Substitutions in a nanobody against a bacterial thioesterase

The target was a thioesterase from Pseudomonadota, possibly one domain of a larger protein. The site spanned several sheet strands, neighbouring helices and the C-terminal tail.

Target sequence: MTTRWADNDVYGHVNNAVYFNYIDSVVNQFLIENKLLDIHQSAAIGLVVQSQCRFFYPLSYPGEVDCGLRVRHLGQTSVGYEVGMFPAGAQAVAAIGGFTHVFVDRHQRQPCPIPEPVRHALQTLTPMME

Starting nanobody: QVQLVESGGGLVQAGGSLRLSCAASGLTFSDYVLGWFRQAPGKEREFVAAINSRGRTVYADSVKGRFTISRDNSKNTQYLQMNSLKPEDTAVYYCAARRRGGWWGNPRDNYWGQGTQVTVSS

All structures and outcomes here were computed, and remain predictions untested by experiment. Residues are numbered sequentially along each chain, not by an antibody scheme. Each round was compared with the reference, the best design up to then.

1. Changing asparagine 106 to leucine in CDR3 was predicted to make the binder more potent. Asparagine had only grazed target Asp66, Cys67, Gly68 and Phe86, whereas leucine packed against them, probably suiting the nonpolar phenylalanine ring. Binder Arg108 also gained a hydrogen bond to the target backbone. This variant became the reference.

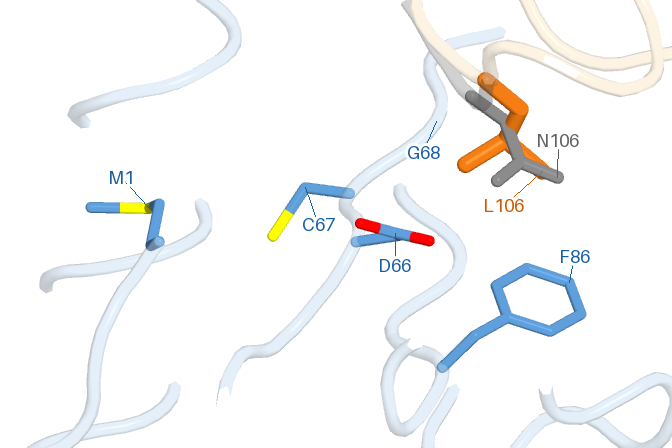
Asparagine 106 to leucine near target Asp66, Cys67, Gly68 and Phe86, with the old side chain gray, the new orange and the target blue. Each close-up shows one of several predicted models, with close polar atoms joined by dashes; the text counts only contacts that most of the models share.

2. With glycine 102 to aspartate in CDR3, the binder was expected to bind far less avidly. Glycine had lain at the fringe of target Arg70 and Glu130. Aspartate formed a salt bridge with Arg70, but the nanobody docked differently, suggesting that the original arrangement accommodated it poorly. The reference stood.

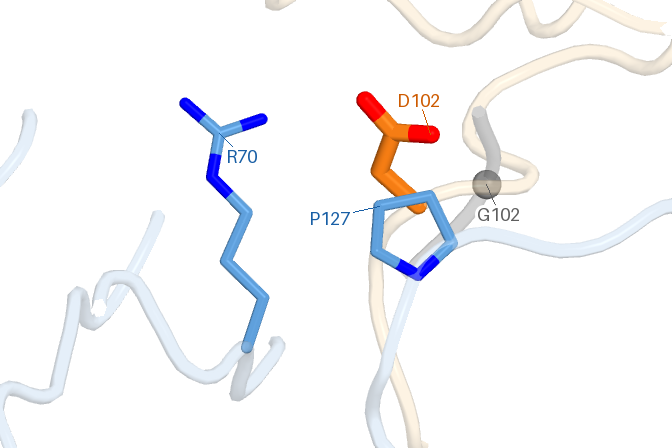
Glycine 102 to aspartate near target Arg70 and Pro127.

3. The variant combining tryptophan 103 to histidine and glycine 105 to tyrosine, both in CDR3, was judged far worse in predicted binding. Tryptophan had covered target Gly68, Leu69, Arg70, Glu82, Val83, Gly84 and Phe86, while glycine had skimmed Cys67. No reliable complex emerged, and the two effects could not be separated. Both were dropped.

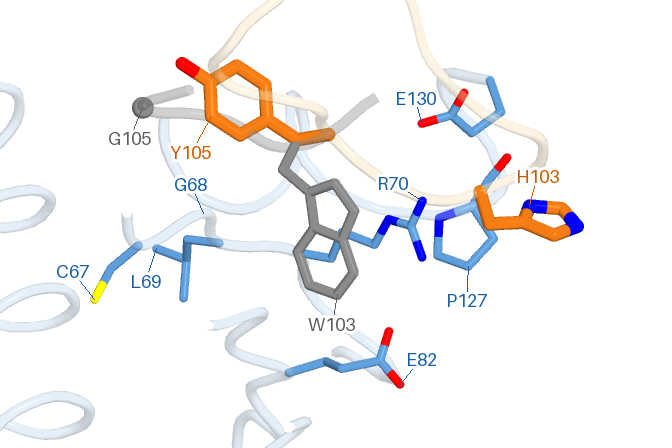
Tryptophan 103 to histidine and glycine 105 to tyrosine, laid onto the earlier pose, near target Cys67, Gly68, Arg70 and Glu82.

4. Tryptophan 103 to glutamine alone rendered the binder far less potent in the model, with no dependable docking. The target's glycines 68 and 84 lack side chains, which probably left room for a broad, flat ring that slender, polar glutamine could not replace. Tryptophan stayed.

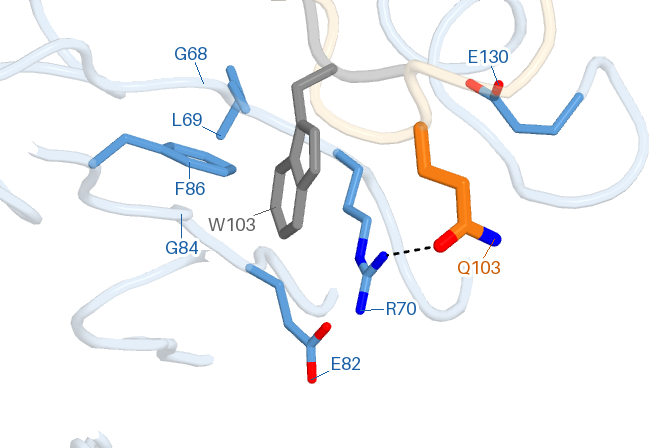
Tryptophan 103 to glutamine near target Gly68, Arg70, Gly84 and Phe86.

5. With arginine 56 to aspartate in CDR2 and leucine 106 to asparagine, predicted binding weakened. Arginine's long side chain had rested on target Met128 and Met129, which the shorter aspartate hardly reached. Asparagine kept only Phe86 of leucine's packing partners. Either loss could have mattered, and neither substitution was kept.

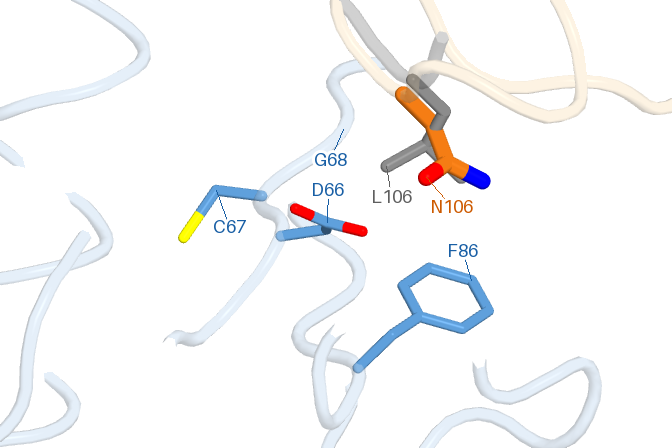
Leucine 106 to asparagine near target Asp66, Cys67, Gly68 and Phe86.

6. The variant with valine 33 to glutamine in CDR1 and tryptophan 103 to isoleucine was judged far worse in computed binding. Valine had contacted target Met129, and tryptophan the strands, but the variant had no trustworthy placement. Isoleucine, though hydrophobic, may have lacked the ring's breadth; glutamine's share was unknown. The reference remained.

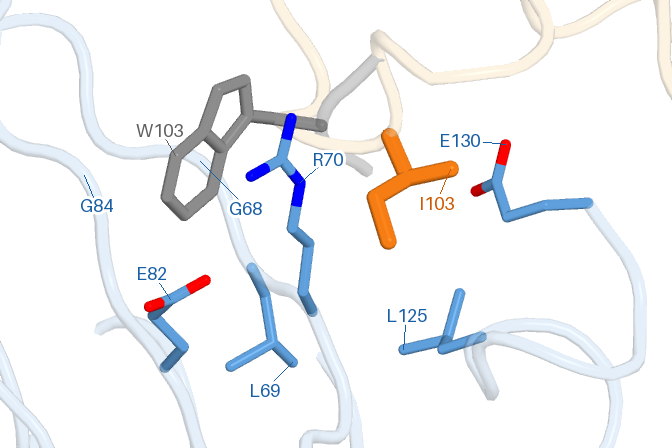
Tryptophan 103 to isoleucine, laid onto the earlier pose, near target Gly68, Leu69, Arg70 and Glu82.

7. Arginine 56 to glycine and valine 58 to alanine, both in CDR2, made the modelled binder far less potent. Glycine gave up arginine's packing on target Met128 and Met129. Alanine kept Met129 but lost His120 and Gln123. Shortening both side chains probably uncovered too much of the helix and tail, and the pair was discarded.

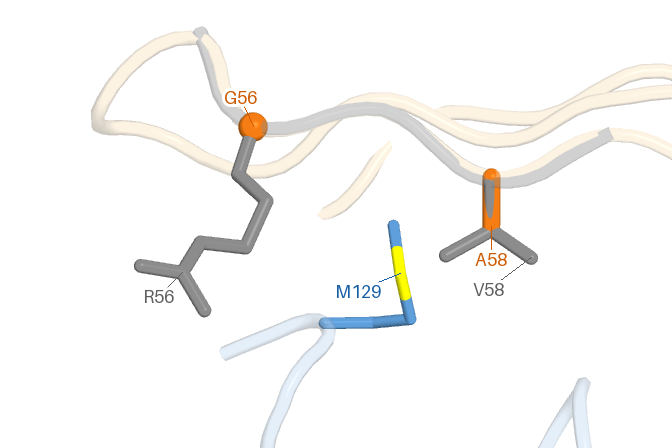
Valine 58 to alanine and arginine 56 to glycine near target Met129, with the old binder laid onto the new pose.

8. With isoleucine 51 to threonine and asparagine 52 to phenylalanine in CDR2, the binder was expected to bind far less avidly. Isoleucine had scarcely met target Met129, while asparagine had packed on it and hydrogen-bonded to the Met128 backbone. The variant could not be placed with confidence. Phenylalanine may have crowded the tail, or threonine unsettled the loop. Neither was retained.

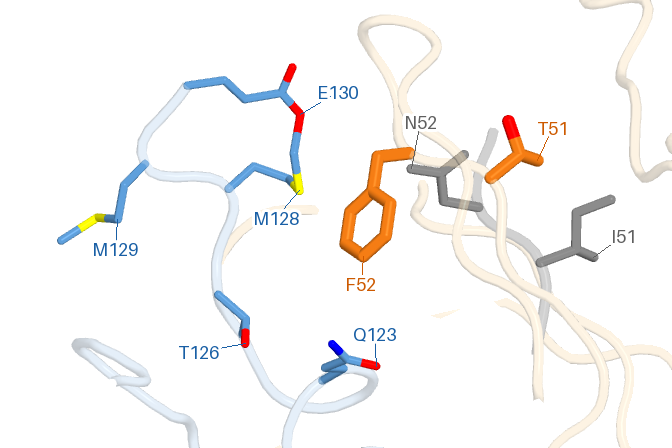
Asparagine 52 to phenylalanine and isoleucine 51 to threonine near target Met128, Met129 and Glu130.

9. The variant pairing tyrosine 59 to arginine in CDR2 with glycine 102 to leucine was judged far worse in predicted binding, and gave no credible complex. Tyrosine had only brushed target His120, and glycine Arg70 and Glu130, so lost contacts explained little. Together with round 2, this hinted that position 102 needed glycine's flexibility or small size. The reference stood.

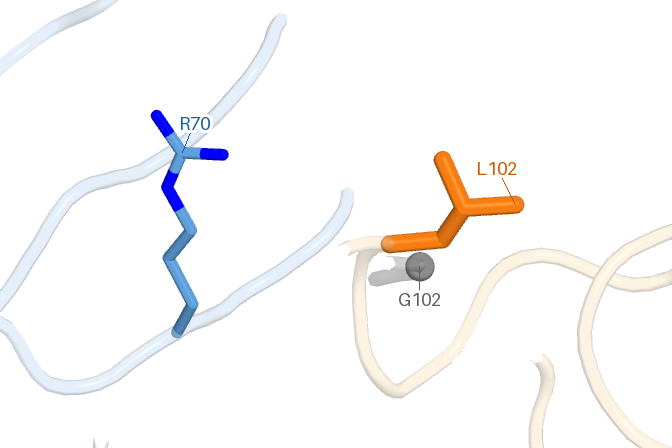
Glycine 102 to leucine near target Arg70.

10. Asparagine 52 to serine and tryptophan 104 to tyrosine in CDR3 were predicted to make the binder more potent. Serine kept target Met129 but lost the hydrogen bond to Met128, while neighbouring binder Ser53 gained one to the Glu130 backbone. Tyrosine lost tryptophan's contact with target Gln29 but preserved packing on Phe30, Leu69 and Leu125, and the backbone hydrogen bond with Leu69. It also hydrogen-bonded to Glu33, so a ring tipped with a hydroxyl plausibly suited this hydrophobic patch with an acidic edge. Neither substitution could be credited alone, and both entered the reference.

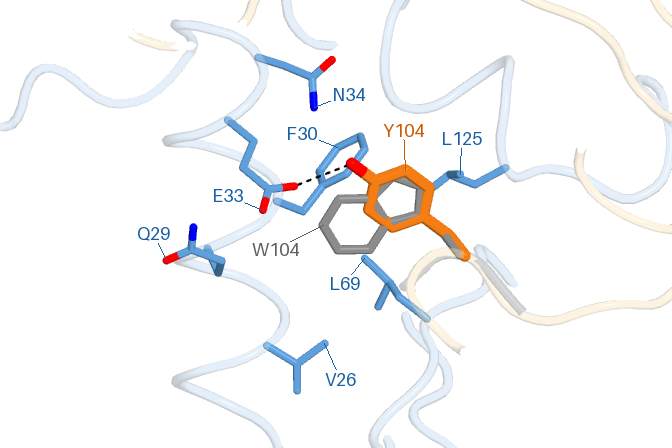
Tryptophan 104 to tyrosine near target Phe30, Glu33, Leu69 and Leu125.

11. With glycine 105 to valine, the binder was expected to bind far less avidly, and its docking became uncertain. Glycine had made only a glancing contact with target Cys67, so its value may have lain in shaping CDR3: it permits backbone angles that branched valine resists. Glycine stayed.

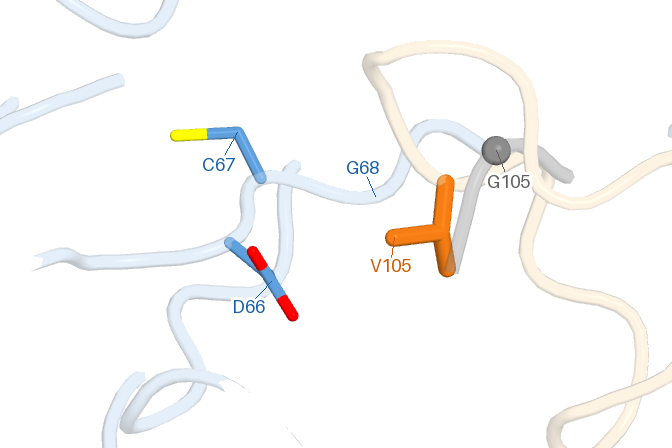
Glycine 105 to valine near target Asp66, Cys67 and Gly68.

12. The variant with glycine 101 to asparagine in CDR3 and tryptophan 103 to valine was judged far worse in modelled binding. Glycine's backbone had hydrogen-bonded to target Arg70 and Glu130. No convincing complex formed, as with every replacement of binder Trp103, so asparagine's own effect remained unclear. Both were dropped.

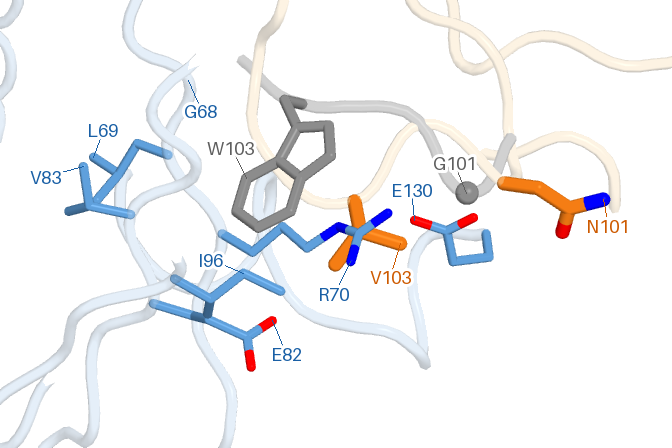
Tryptophan 103 to valine and glycine 101 to asparagine, laid onto the earlier pose, near target Gly68, Arg70, Glu82 and Glu130.

13. Alanine 50 to isoleucine in CDR2 and leucine 106 to asparagine rendered the binder more potent in the prediction. Alanine had hardly reached target Thr124 and Met129, whereas isoleucine packed on both. Asparagine kept target Phe86 but lost Asp66. Framework Phe47 of the binder gained packing on target His120 and a backbone hydrogen bond to Asn34. Since round 1 had favored leucine, isoleucine filling a gap was the likelier benefit, though it was never tried alone. Both were carried forward.

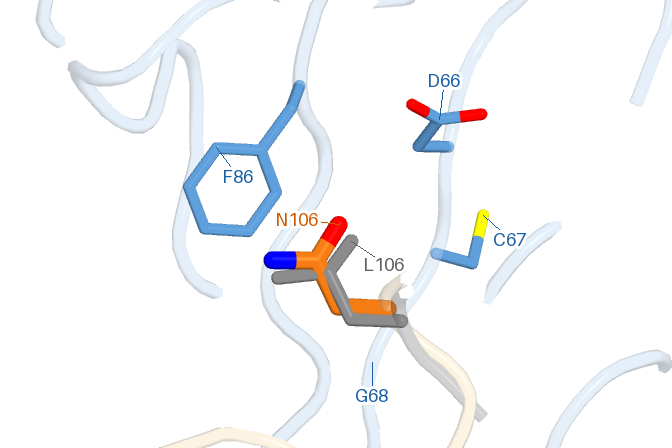
Leucine 106 to asparagine near target Asp66, Cys67, Gly68 and Phe86.

14. With serine 52 to asparagine and valine 58 to leucine, the binder was expected to bind less avidly. Asparagine regained its hydrogen bond to the target Met128 backbone, but leucine lost valine's contact with His120. Binder Phe47 also lost target Asn34, His120 and Ala121, suggesting that the larger side chains had nudged the framework away. The reference was unchanged.

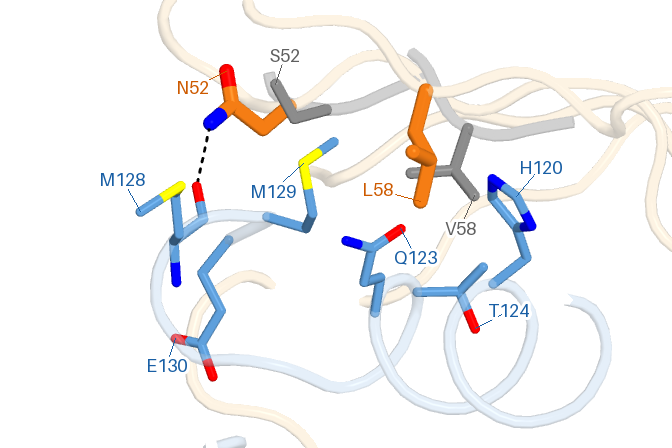
Valine 58 to leucine and serine 52 to asparagine near target His120, Gln123, Met128 and Met129.

15. The variant with serine 53 to arginine in CDR2 and glycine 105 to phenylalanine was judged worse in predicted binding. Arginine touched target Glu130 but lost serine's hydrogen bonds to its backbone. Where glycine had skimmed target Cys67, phenylalanine packed on Val26, Gln29, Phe30 and Glu33. Binder Phe47 traded its Asn34, His120 and Ala121 contacts for a backbone hydrogen bond with Glu33. The new packing apparently did not repay the losses, and neither substitution was kept.

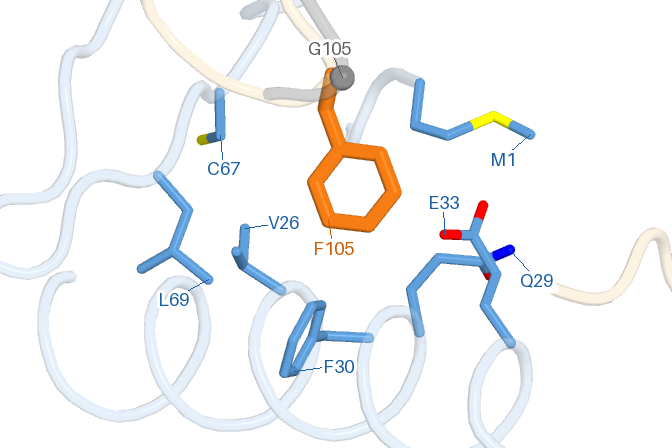
Glycine 105 to phenylalanine near target Val26, Gln29, Phe30 and Glu33.

The best design came from round 13. It had a confidently modelled interface and was predicted to bind far better than the starting nanobody, differing by alanine 50 to isoleucine, asparagine 52 to serine and tryptophan 104 to tyrosine.

Final nanobody: QVQLVESGGGLVQAGGSLRLSCAASGLTFSDYVLGWFRQAPGKEREFVAIISSRGRTVYADSVKGRFTISRDNSKNTQYLQMNSLKPEDTAVYYCAARRRGGWYGNPRDNYWGQGTQVTVSS

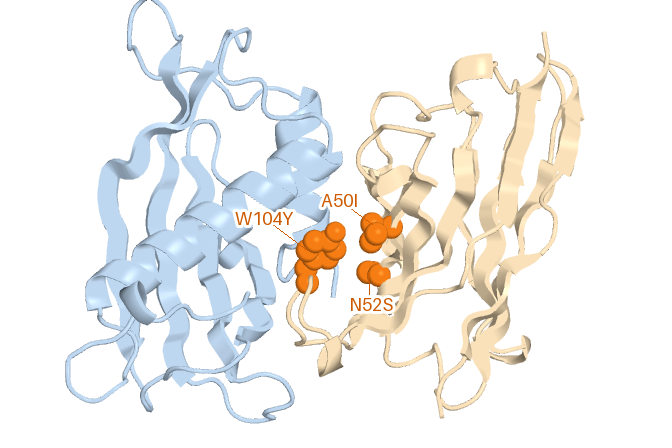
The final complex, with the target pale blue, the binder pale orange and side chains differing from the start as orange spheres.

Against this target, the predictions favored a CDR3 with tryptophan at 103 across the strands and an aromatic residue at 104 beside target Phe30 and Leu125, with tyrosine able to bond to Glu33. Glycines at 102 and 105 seemed best preserved, while 106 accepted leucine or asparagine.

Along the target's helix and tail, they favored hydrophobic Ile50 and Val58, small polar Ser52 and Ser53, and long Arg56 in the binder, although these were only tested in combination. They argued against shrinking Trp103, trimming positions 56 and 58 together, or adding a salt bridge or extra bulk at the cost of the existing fit.